The target is a DUF1257 domain-containing protein from Chloroflexota. Its site is mostly loops, with short stretches of strand and helix, and the binder is an antibody Fv.

Target sequence: MSKFVRIKTELRDLRILKQVLDDLKLNYQENQRYTHRWSGFSGEVALLVQTKGATFAFRPTPEGAYEAIGDDMQLKAVQTHLNAIQQRYAYHKVLEEAQAAGFALVEERTDREGVIRLTVRRWA

Starting design: VH: QVQLVQSGAEVKKPGSSVKVSCKASGYTSSDAYISWVRQAPGQGLEYLGIILPEFDATNYNEKFKGRVTITADKSTSTAYMELSSLRSEDTAVYYCARYEFDAETGRRSIGVWGQGTMVTVSS VL: DVVMTQSPLSLPVTLGQPASISCRSSQSLLDGNGDTYLYWFQQRPGQSPRRLIYEVSNRASGVPDRFSGSGSGTDFTLKISRVEAEDVGVYYCMQGIQPPITFGQGTKLEIK

The two are predicted to dock like this:
Amino acid sequence: MSKFVRIKTELRDLRILKQVLDDLKLNYQENQRYTHRWSGFSGEVALLVQTKGATFAFRPTPEGAYEAIGDDMQLKAVQTHLNAIQQRYAYHKVLEEAQAAGFALVEERTDREGVIRLTVRRWA
Amino acid sequence: QVQLVQSGAEVKKPGSSVKVSCKASGYTSSDAYISWVRQAPGQGLEYLGIILPEFDATNYNEKFKGRVTITADKSTSTAYMELSSLRSEDTAVYYCARYEFDAETGRRSIGVWGQGTMVTVSS
Amino acid sequence: DVVMTQSPLSLPVTLGQPASISCRSSQSLLDGNGDTYLYWFQQRPGQSPRRLIYEVSNRASGVPDRFSGSGSGTDFTLKISRVEAEDVGVYYCMQGIQPPITFGQGTKLEIK
Repeated sequence: MSKFVRIKTELRDLRILKQVLDDLKLNYQENQRYTHRWSGFSGEVALLVQTKGATFAFRPTPEGAYEAIGDDMQLKAVQTHLNAIQQRYAYHKVLEEAQAAGFALVEERTDREGVIRLTVRRWA
Repeated sequence: QVQLVQSGAEVKKPGSSVKVSCKASGYTSSDAYISWVRQAPGQGLEYLGIILPEFDATNYNEKFKGRVTITADKSTSTAYMELSSLRSEDTAVYYCARYEFDAETGRRSIGVWGQGTMVTVSS
Repeated sequence: DVVMTQSPLSLPVTLGQPASISCRSSQSLLDGNGDTYLYWFQQRPGQSPRRLIYEVSNRASGVPDRFSGSGSGTDFTLKISRVEAEDVGVYYCMQGIQPPITFGQGTKLEIK
């Protein structure tokens, strides 16, 4: 019997989260109903993500961040996706802050350890 | 330590309903499932359904869907199972059981059973 | 539904001798994390079932070390190394991989 799991995140910007899912080529649907088989939980979610190894979803919390929800029988796959999602989300947040401060992206590369490195330069 | 105390034995007529209570005492986790299992005299164990009290979420064995209703009252730490349209075949001991998730070990188990409630359906 | 089949259904045993109970599932009880959802319960005469073994081989608190569980996939075994008088009762295997929860038919252990 599996546990219905809720995973706290710091993902707050839905627009950026959708960009991240697109970047990672993860299939998702908006404004769907998530159902957890064992508990019978059913609720509306902002994003429903379906992969070969996992189905999980994002829904808003009162604190303004999104929480990930899913089934603990798939937790290893969910955590793997969440790690990638959070890394790419952080990349987009840094890029937006740089652009707002008058910087432009000059170079982007990912090292062998998966660390994203950005080179920016000032517009003016 | 957790204990589950169930309501007393009941004698019912065919076509009526029965509602069995299951009160948890001691430390309880809000993410624990409460399940219901019955045992007809001289027979094995049969699953009825489950509730996750935090979300009032339920899952029923399809065999009993439409006749079984499982509810919980979080303020009293009590779960309820109601079985309607009773038949003589529903004569059984009804158990509640607590399914827990041990975060430290990552293991999952049904750990605690209630004492059972005998329900006798006779005309 | 996952069918759980126990063997034997009746098990007379001499005090101090070993006992072995087989449980087979109609499909794998292994999940995507590598966890196996097979459980054993003991029901002494006139009592509620009690947890013996969870997730194939883990003894519950208060269960003597003469009880051991083993197996994988669809085939599982409960062993008692030396049967004592207090071991009389019915033993059930249970699966928790998918709803509904299902039990084996039970194995009645008796002292002969």

The site spans the N-terminal segment (M1, K3, F4, R6), the stretch from R37 to F41, and another from D72 to K76. Binder residues are marked VH or VL and numbered sequentially along each chain; unmarked residues are the target's. All structures and binding changes here are computed predictions, not measurements. Each trial makes swaps in the reference, the best design so far.

## Trial 1

Problem: VL N33 hydrogen-bonds to the backbone of D72 and K76. Make a call on VL N33->Y: keep, cut, or indifferent?

Solution: Cut; predicted binding worsens sharply, and no reliable pose emerges. Tyrosine probably cannot reproduce the short amide's bonds in the same space.

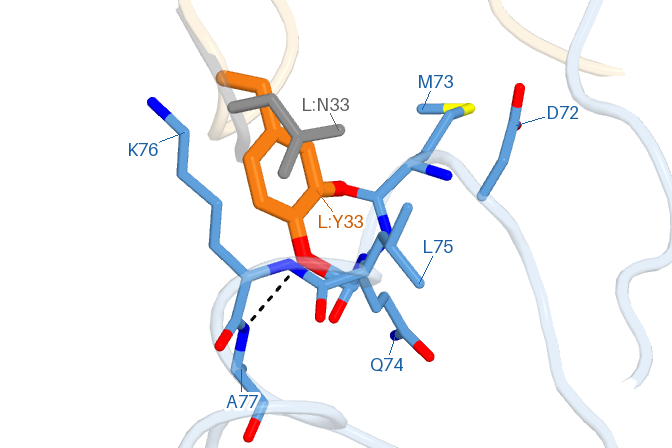
VL N33->Y, old side chain gray and new orange, beside target residues D72 to A77 in blue. Each close-up shows one of several predicted models, with close polar atoms joined by dashes; a bond that most other predictions lack is treated as absent in the text.

## Trial 2

Problem: VH T58 shares a backbone hydrogen bond with S39. True or false: VH T58->Y weakens predicted binding.

Solution: True, so the reference stays. The backbone bond survives, and the contacts do not explain the loss.

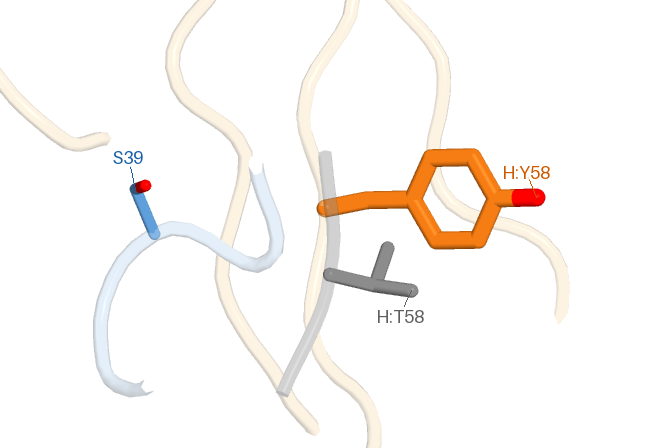
VH T58->Y beside target S39.

## Trial 3

Problem: VH I50 rests against M1. Give a verdict on VH I50->Y: tighter, looser, or the same?

Solution: Looser, by prediction, and discarded. Tyrosine leaves M1 to contact W38 and bond to its backbone. Nearby contacts shift, and VH E54 loses its salt bridge to R6, suggesting that the larger ring unsettles the fit.

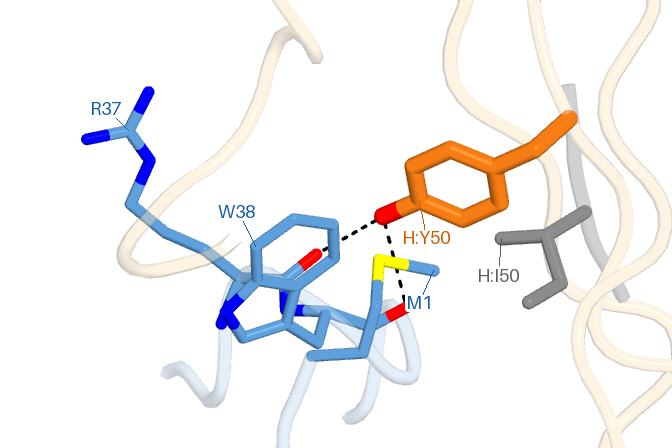
VH I50->Y with target M1, R37 and W38.

## Trial 4

Problem: VL Q98 only grazes R37 and W38. Report the expected binding outcome of VL Q98->E.

Solution: Likely improved, and this becomes the reference. Glutamate forms a salt bridge with R37. Since it is about the size of glutamine, the added negative charge probably explains the gain.

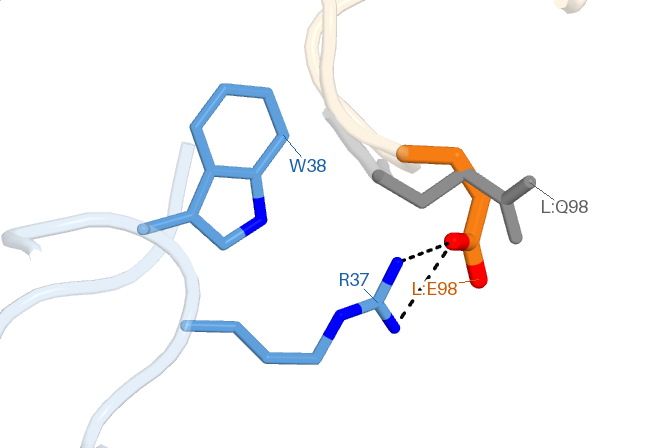
VL Q98->E with target R37 and W38.

## Trial 5

Problem: VL P99 lies against R37 and W38. Predict which way VL P99->V shifts affinity.

Solution: Downward; affinity is expected to drop, so proline stays. Valine keeps W38 but loses R37, and new backbone bonds to M73 and L75 elsewhere do not compensate. Proline's rigidity may help shape this loop.

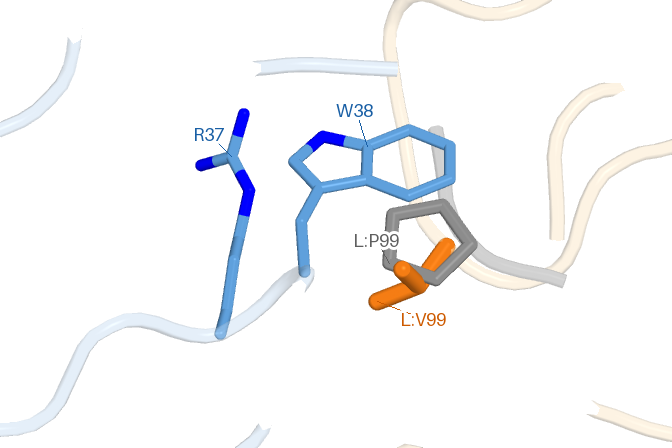
VL P99->V with target R37 and W38.

## Trial 6

Problem: VH D31 brushes K3, VH F101 contacts S2 and K3, and VL E98 pairs with R37. What's the verdict on VH D31->L / VH F101->L / VL E98->D?

Solution: Unfavourable and discarded, with much weaker predicted binding and no dependable pose. Aspartate may fall short of R37, or the leucines may suit K3 poorly; the effects cannot be separated.

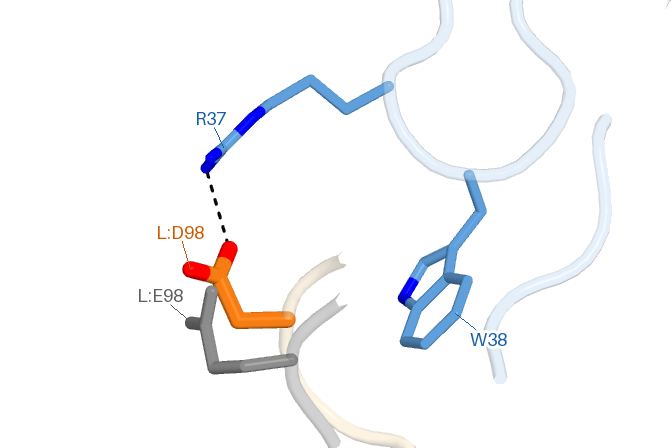
VL E98->D with target R37 and W38.

## Trial 7

Problem: VH N59 bonds to the R37 backbone, VL G96 bonds backbone to backbone with M1, and VL I101 touches M1 and W38. Keep, cut, or indifferent: VH N59->Y / VL G96->Y / VL I101->W?

Solution: Cut; modelled binding is far worse, and the pose is uncertain. Three added aromatics plausibly overcrowd the space around M1 and W38, though none can be blamed individually.

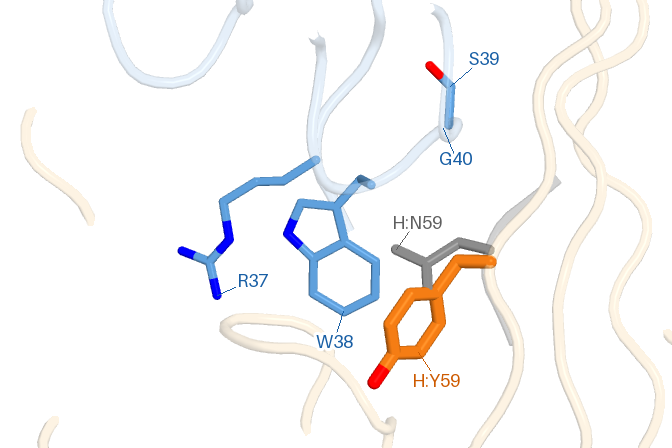
VH N59->Y, laid onto the earlier pose, with target R37 to G40.

## Trial 8

Problem: VH L52 sits against F4 and S39, while VH N59 bonds to the R37 backbone. True or false: VH L52->R / VH N59->Y weakens predicted binding.

Solution: True, by a wide margin, so both are dropped. No convincing pose forms. Arginine may be too long and charged beside F4, and VH N59->Y, shared with the previous trial, is also suspect.

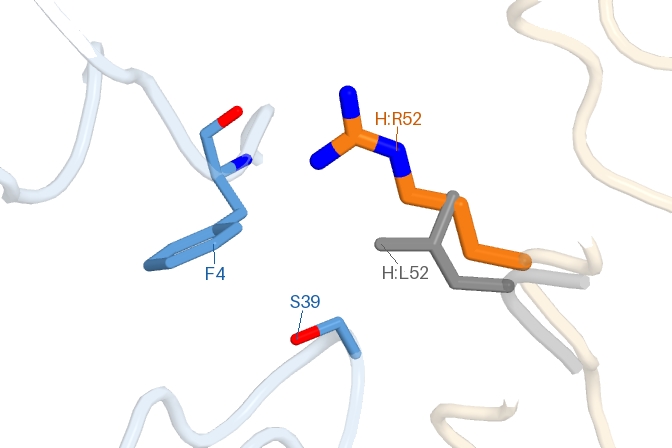
VH L52->R, laid onto the earlier pose, with target F4 and S39.

## Trial 9

Problem: VH Y33 bonds to the S2 and F4 backbone and touches S39; VH R108 salt-bridges D72. Is VH Y33->V / VH R108->F tighter, looser, or the same?

Solution: Far looser in the prediction, with no trustworthy pose, so the reference stands. Neither new side chain can make those polar bonds, and either loss could matter.

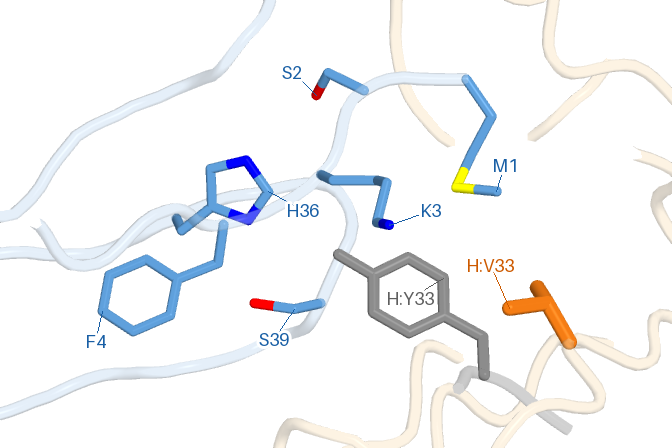
VH Y33->V with target M1 to F4, H36 and S39.

## Trial 10

Problem: VH D31 lightly touches K3, and VL I97 leans on M73. Report the expected binding outcome of VH D31->T / VL I97->L.

Solution: Likely much impaired, and not kept. The binder cannot be placed with confidence. Lost charge near K3 or altered branching beside M73 might be responsible, but the contacts hardly explain so large a drop.

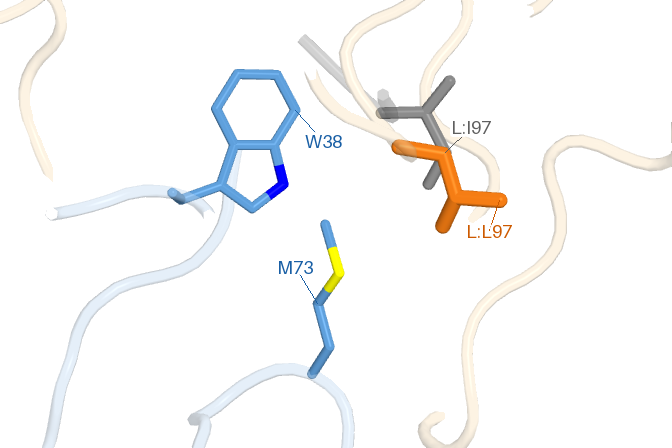
VL I97->L with target W38 and M73.

## Trial 11

Problem: VH L52 contacts F4 and S39, VH Y99 contacts M1, and VL Y37 contacts M1 and M73. Predict which way VH L52->T / VH Y99->E / VL Y37->Q shifts affinity.

Solution: Upward; predicted affinity rises, and all three enter the reference. VH E99 salt-bridges K3, VL Q37 bonds to the M1 backbone while still touching M73, and VH T52 just skims S39. VL G32 and VL N33 gain backbone bonds to M73, whereas VH Y33 loses its bonds to S2 and F4. The new polar pairings probably outweigh those losses, though no swap is tested alone.

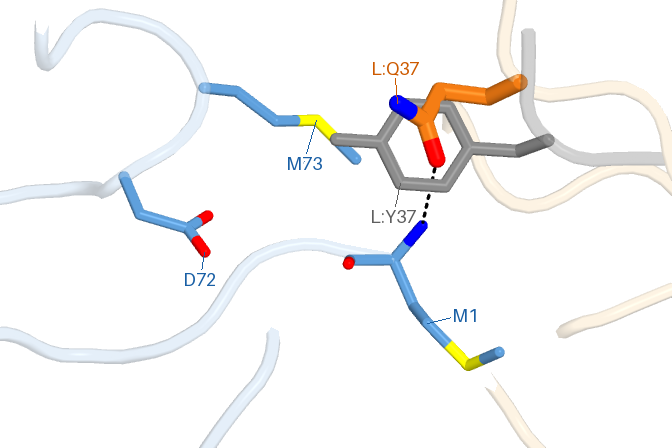
VL Y37->Q with target M1, D72 and M73.

## Trial 12

Problem: VL P100 scarcely reaches W38, while VL I101 nestles against M1 and W38. What's the verdict on VL P100->G / VL I101->L?

Solution: Unfavourable, with weaker predicted binding; neither is kept. Glycine makes no lasting contact, leucine holds only M1, and the salt bridge from VH E99 to K3 disappears. A floppier loop or leucine's different shape could be the cause.

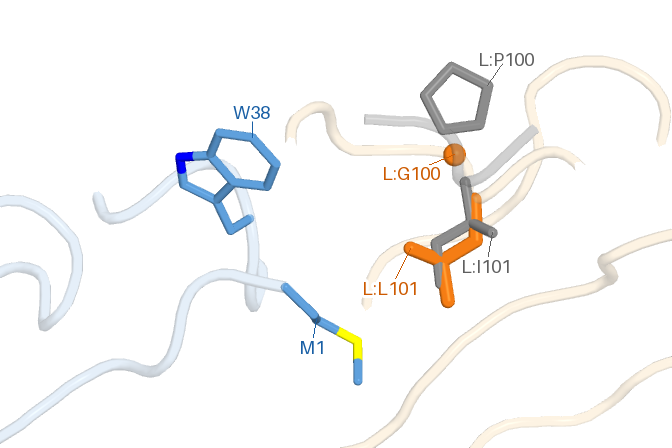
VL P100->G / VL I101->L with target M1 and W38.

## Trial 13

Problem: VH F55 packs among F4, R6 and F41, and VL I101 against M1 and W38. Make a call on VH F55->Y / VL I101->F: keep, cut, or indifferent?

Solution: Cut; computed binding worsens. Both positions keep their partners, so the contacts leave the cause unclear. The added hydroxyl or the extra bulk may fit poorly.

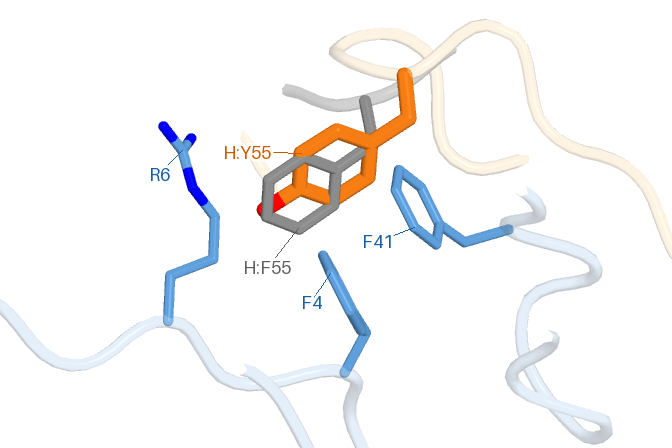
VH F55->Y with target F4, R6 and F41.

## Trial 14

Problem: VH I110 makes only glancing contact with M1. True or false: VH I110->K weakens predicted binding.

Solution: False; it is predicted to bind about as well, and the reference stays. Lysine finds no steady partner, suggesting a peripheral position. A regained salt bridge from VH R108 to D72 brings no net benefit.

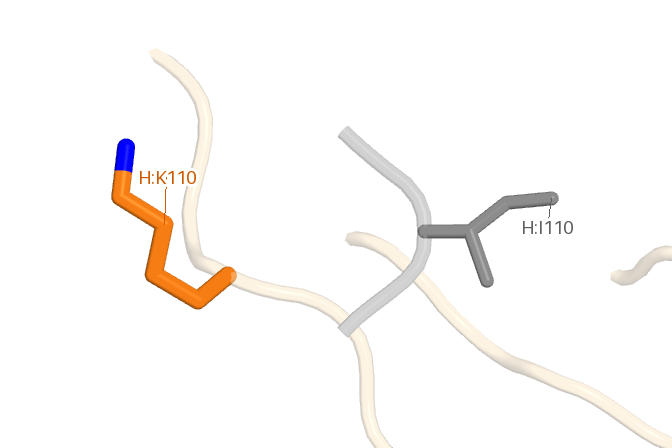
VH I110->K, with the old binder laid onto the new pose and no target residue close enough to draw.

## Trial 15

Problem: VH S109 has no consistent contact with the target. Give a verdict on VH S109->V: tighter, looser, or the same?

Solution: About the same, as modelled, so serine stays. Valine does not engage the target either, which probably explains the tolerance.

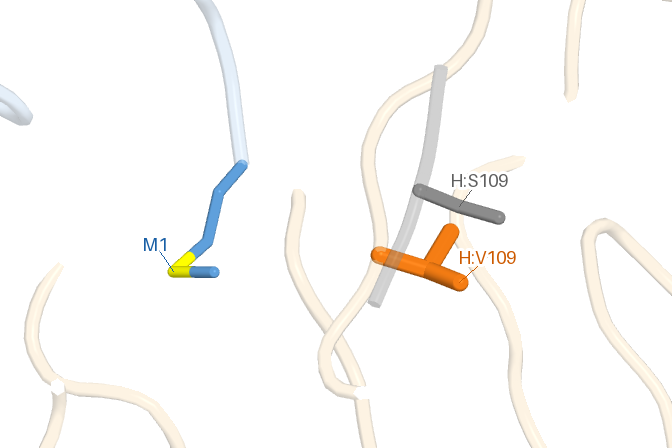
VH S109->V with target M1.

## Trial 16

Problem: VH Y33 now touches M1 and K3, and VL I101 touches M1 and W38. Report the expected binding outcome of VH Y33->W / VL I101->A.

Solution: Likely improved, and both join the reference. Tryptophan lies against M1, alanine keeps W38, and framework residue VH Y47 now reaches M1. Adding bulk at one position while trimming another may seat the methionine better, but the credit belongs to the pair.

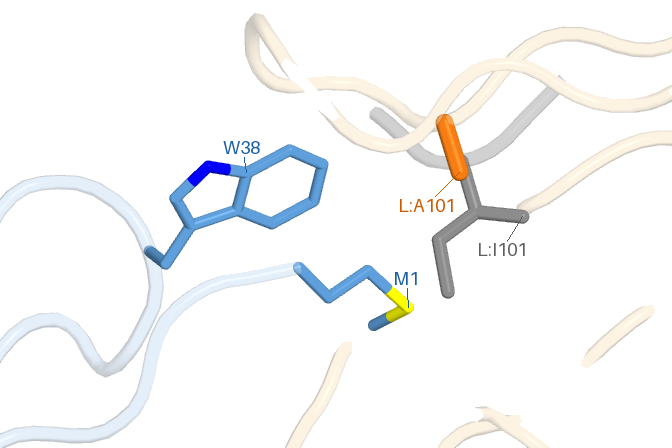
VL I101->A with target M1 and W38.

## Trial 17

Problem: VL M94 only brushes M1. Predict which way VL M94->F shifts affinity.

Solution: Neither; predicted affinity is about unchanged, and the swap is not kept. Phenylalanine makes fuller contact with M1, which may already be enclosed well enough.

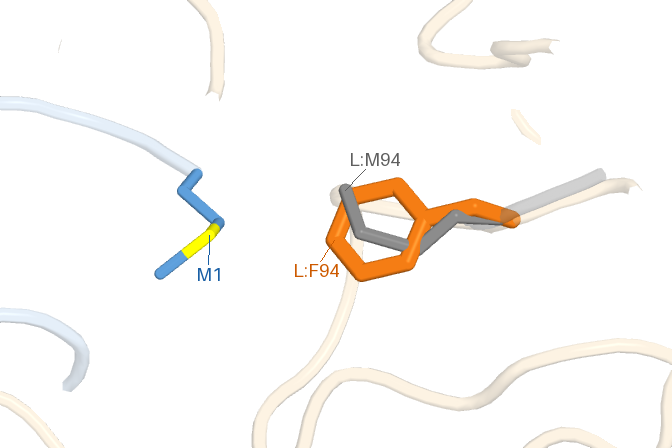
VL M94->F with target M1.

## The resulting design

The best design comes from trial 16 and is predicted to bind far better than the start, with a confidently modelled interface. It carries VH Y33->W / VH L52->T / VH Y99->E / VL Y37->Q / VL Q98->E / VL I101->A.

Final design: VH: QVQLVQSGAEVKKPGSSVKVSCKASGYTSSDAWISWVRQAPGQGLEYLGIITPEFDATNYNEKFKGRVTITADKSTSTAYMELSSLRSEDTAVYYCAREEFDAETGRRSIGVWGQGTMVTVSS VL: DVVMTQSPLSLPVTLGQPASISCRSSQSLLDGNGDTQLYWFQQRPGQSPRRLIYEVSNRASGVPDRFSGSGSGTDFTLKISRVEAEDVGVYYCMQGIEPPATFGQGTKLEIK

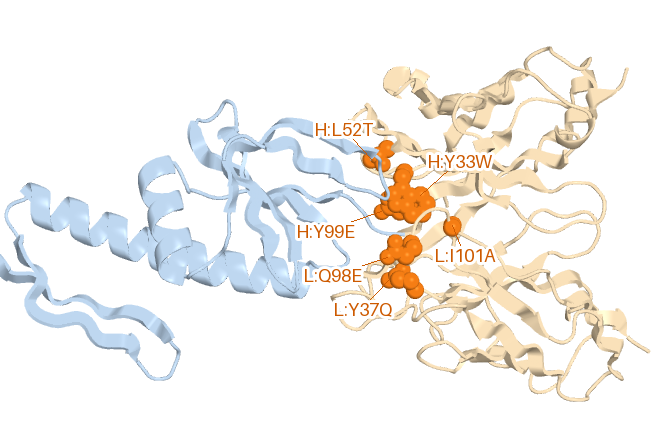
The final complex, target pale blue and binder pale orange, with side chains changed from the start as orange spheres.

## What this target wants

The predictions favor acidic side chains facing the target's basic ones: VL E98 at R37, VH D31 and VH E99 at K3, and VH E54 at R6. Only the benefit of VL E98 is isolated by a single swap.

They favor a nonpolar enclosure for M1, lined by VH W33 and VH Y47, with VL Q37 and VL G96 holding its backbone and a small VL A101 beside W38. VH F55 covers F4 and F41 with its ring, and VL P99 fits against R37 and W38. Short amides at VL N33 and VH N59 bond to the target's backbone.

The predictions argue against tyrosine at VL N33, VH I50 or VH T58, and against valine at VL P99. Less certainly, because those swaps come in combinations, they favor keeping the acid at VH D31 and avoiding aromatic bulk at VH 59, VL 96 and VL 101.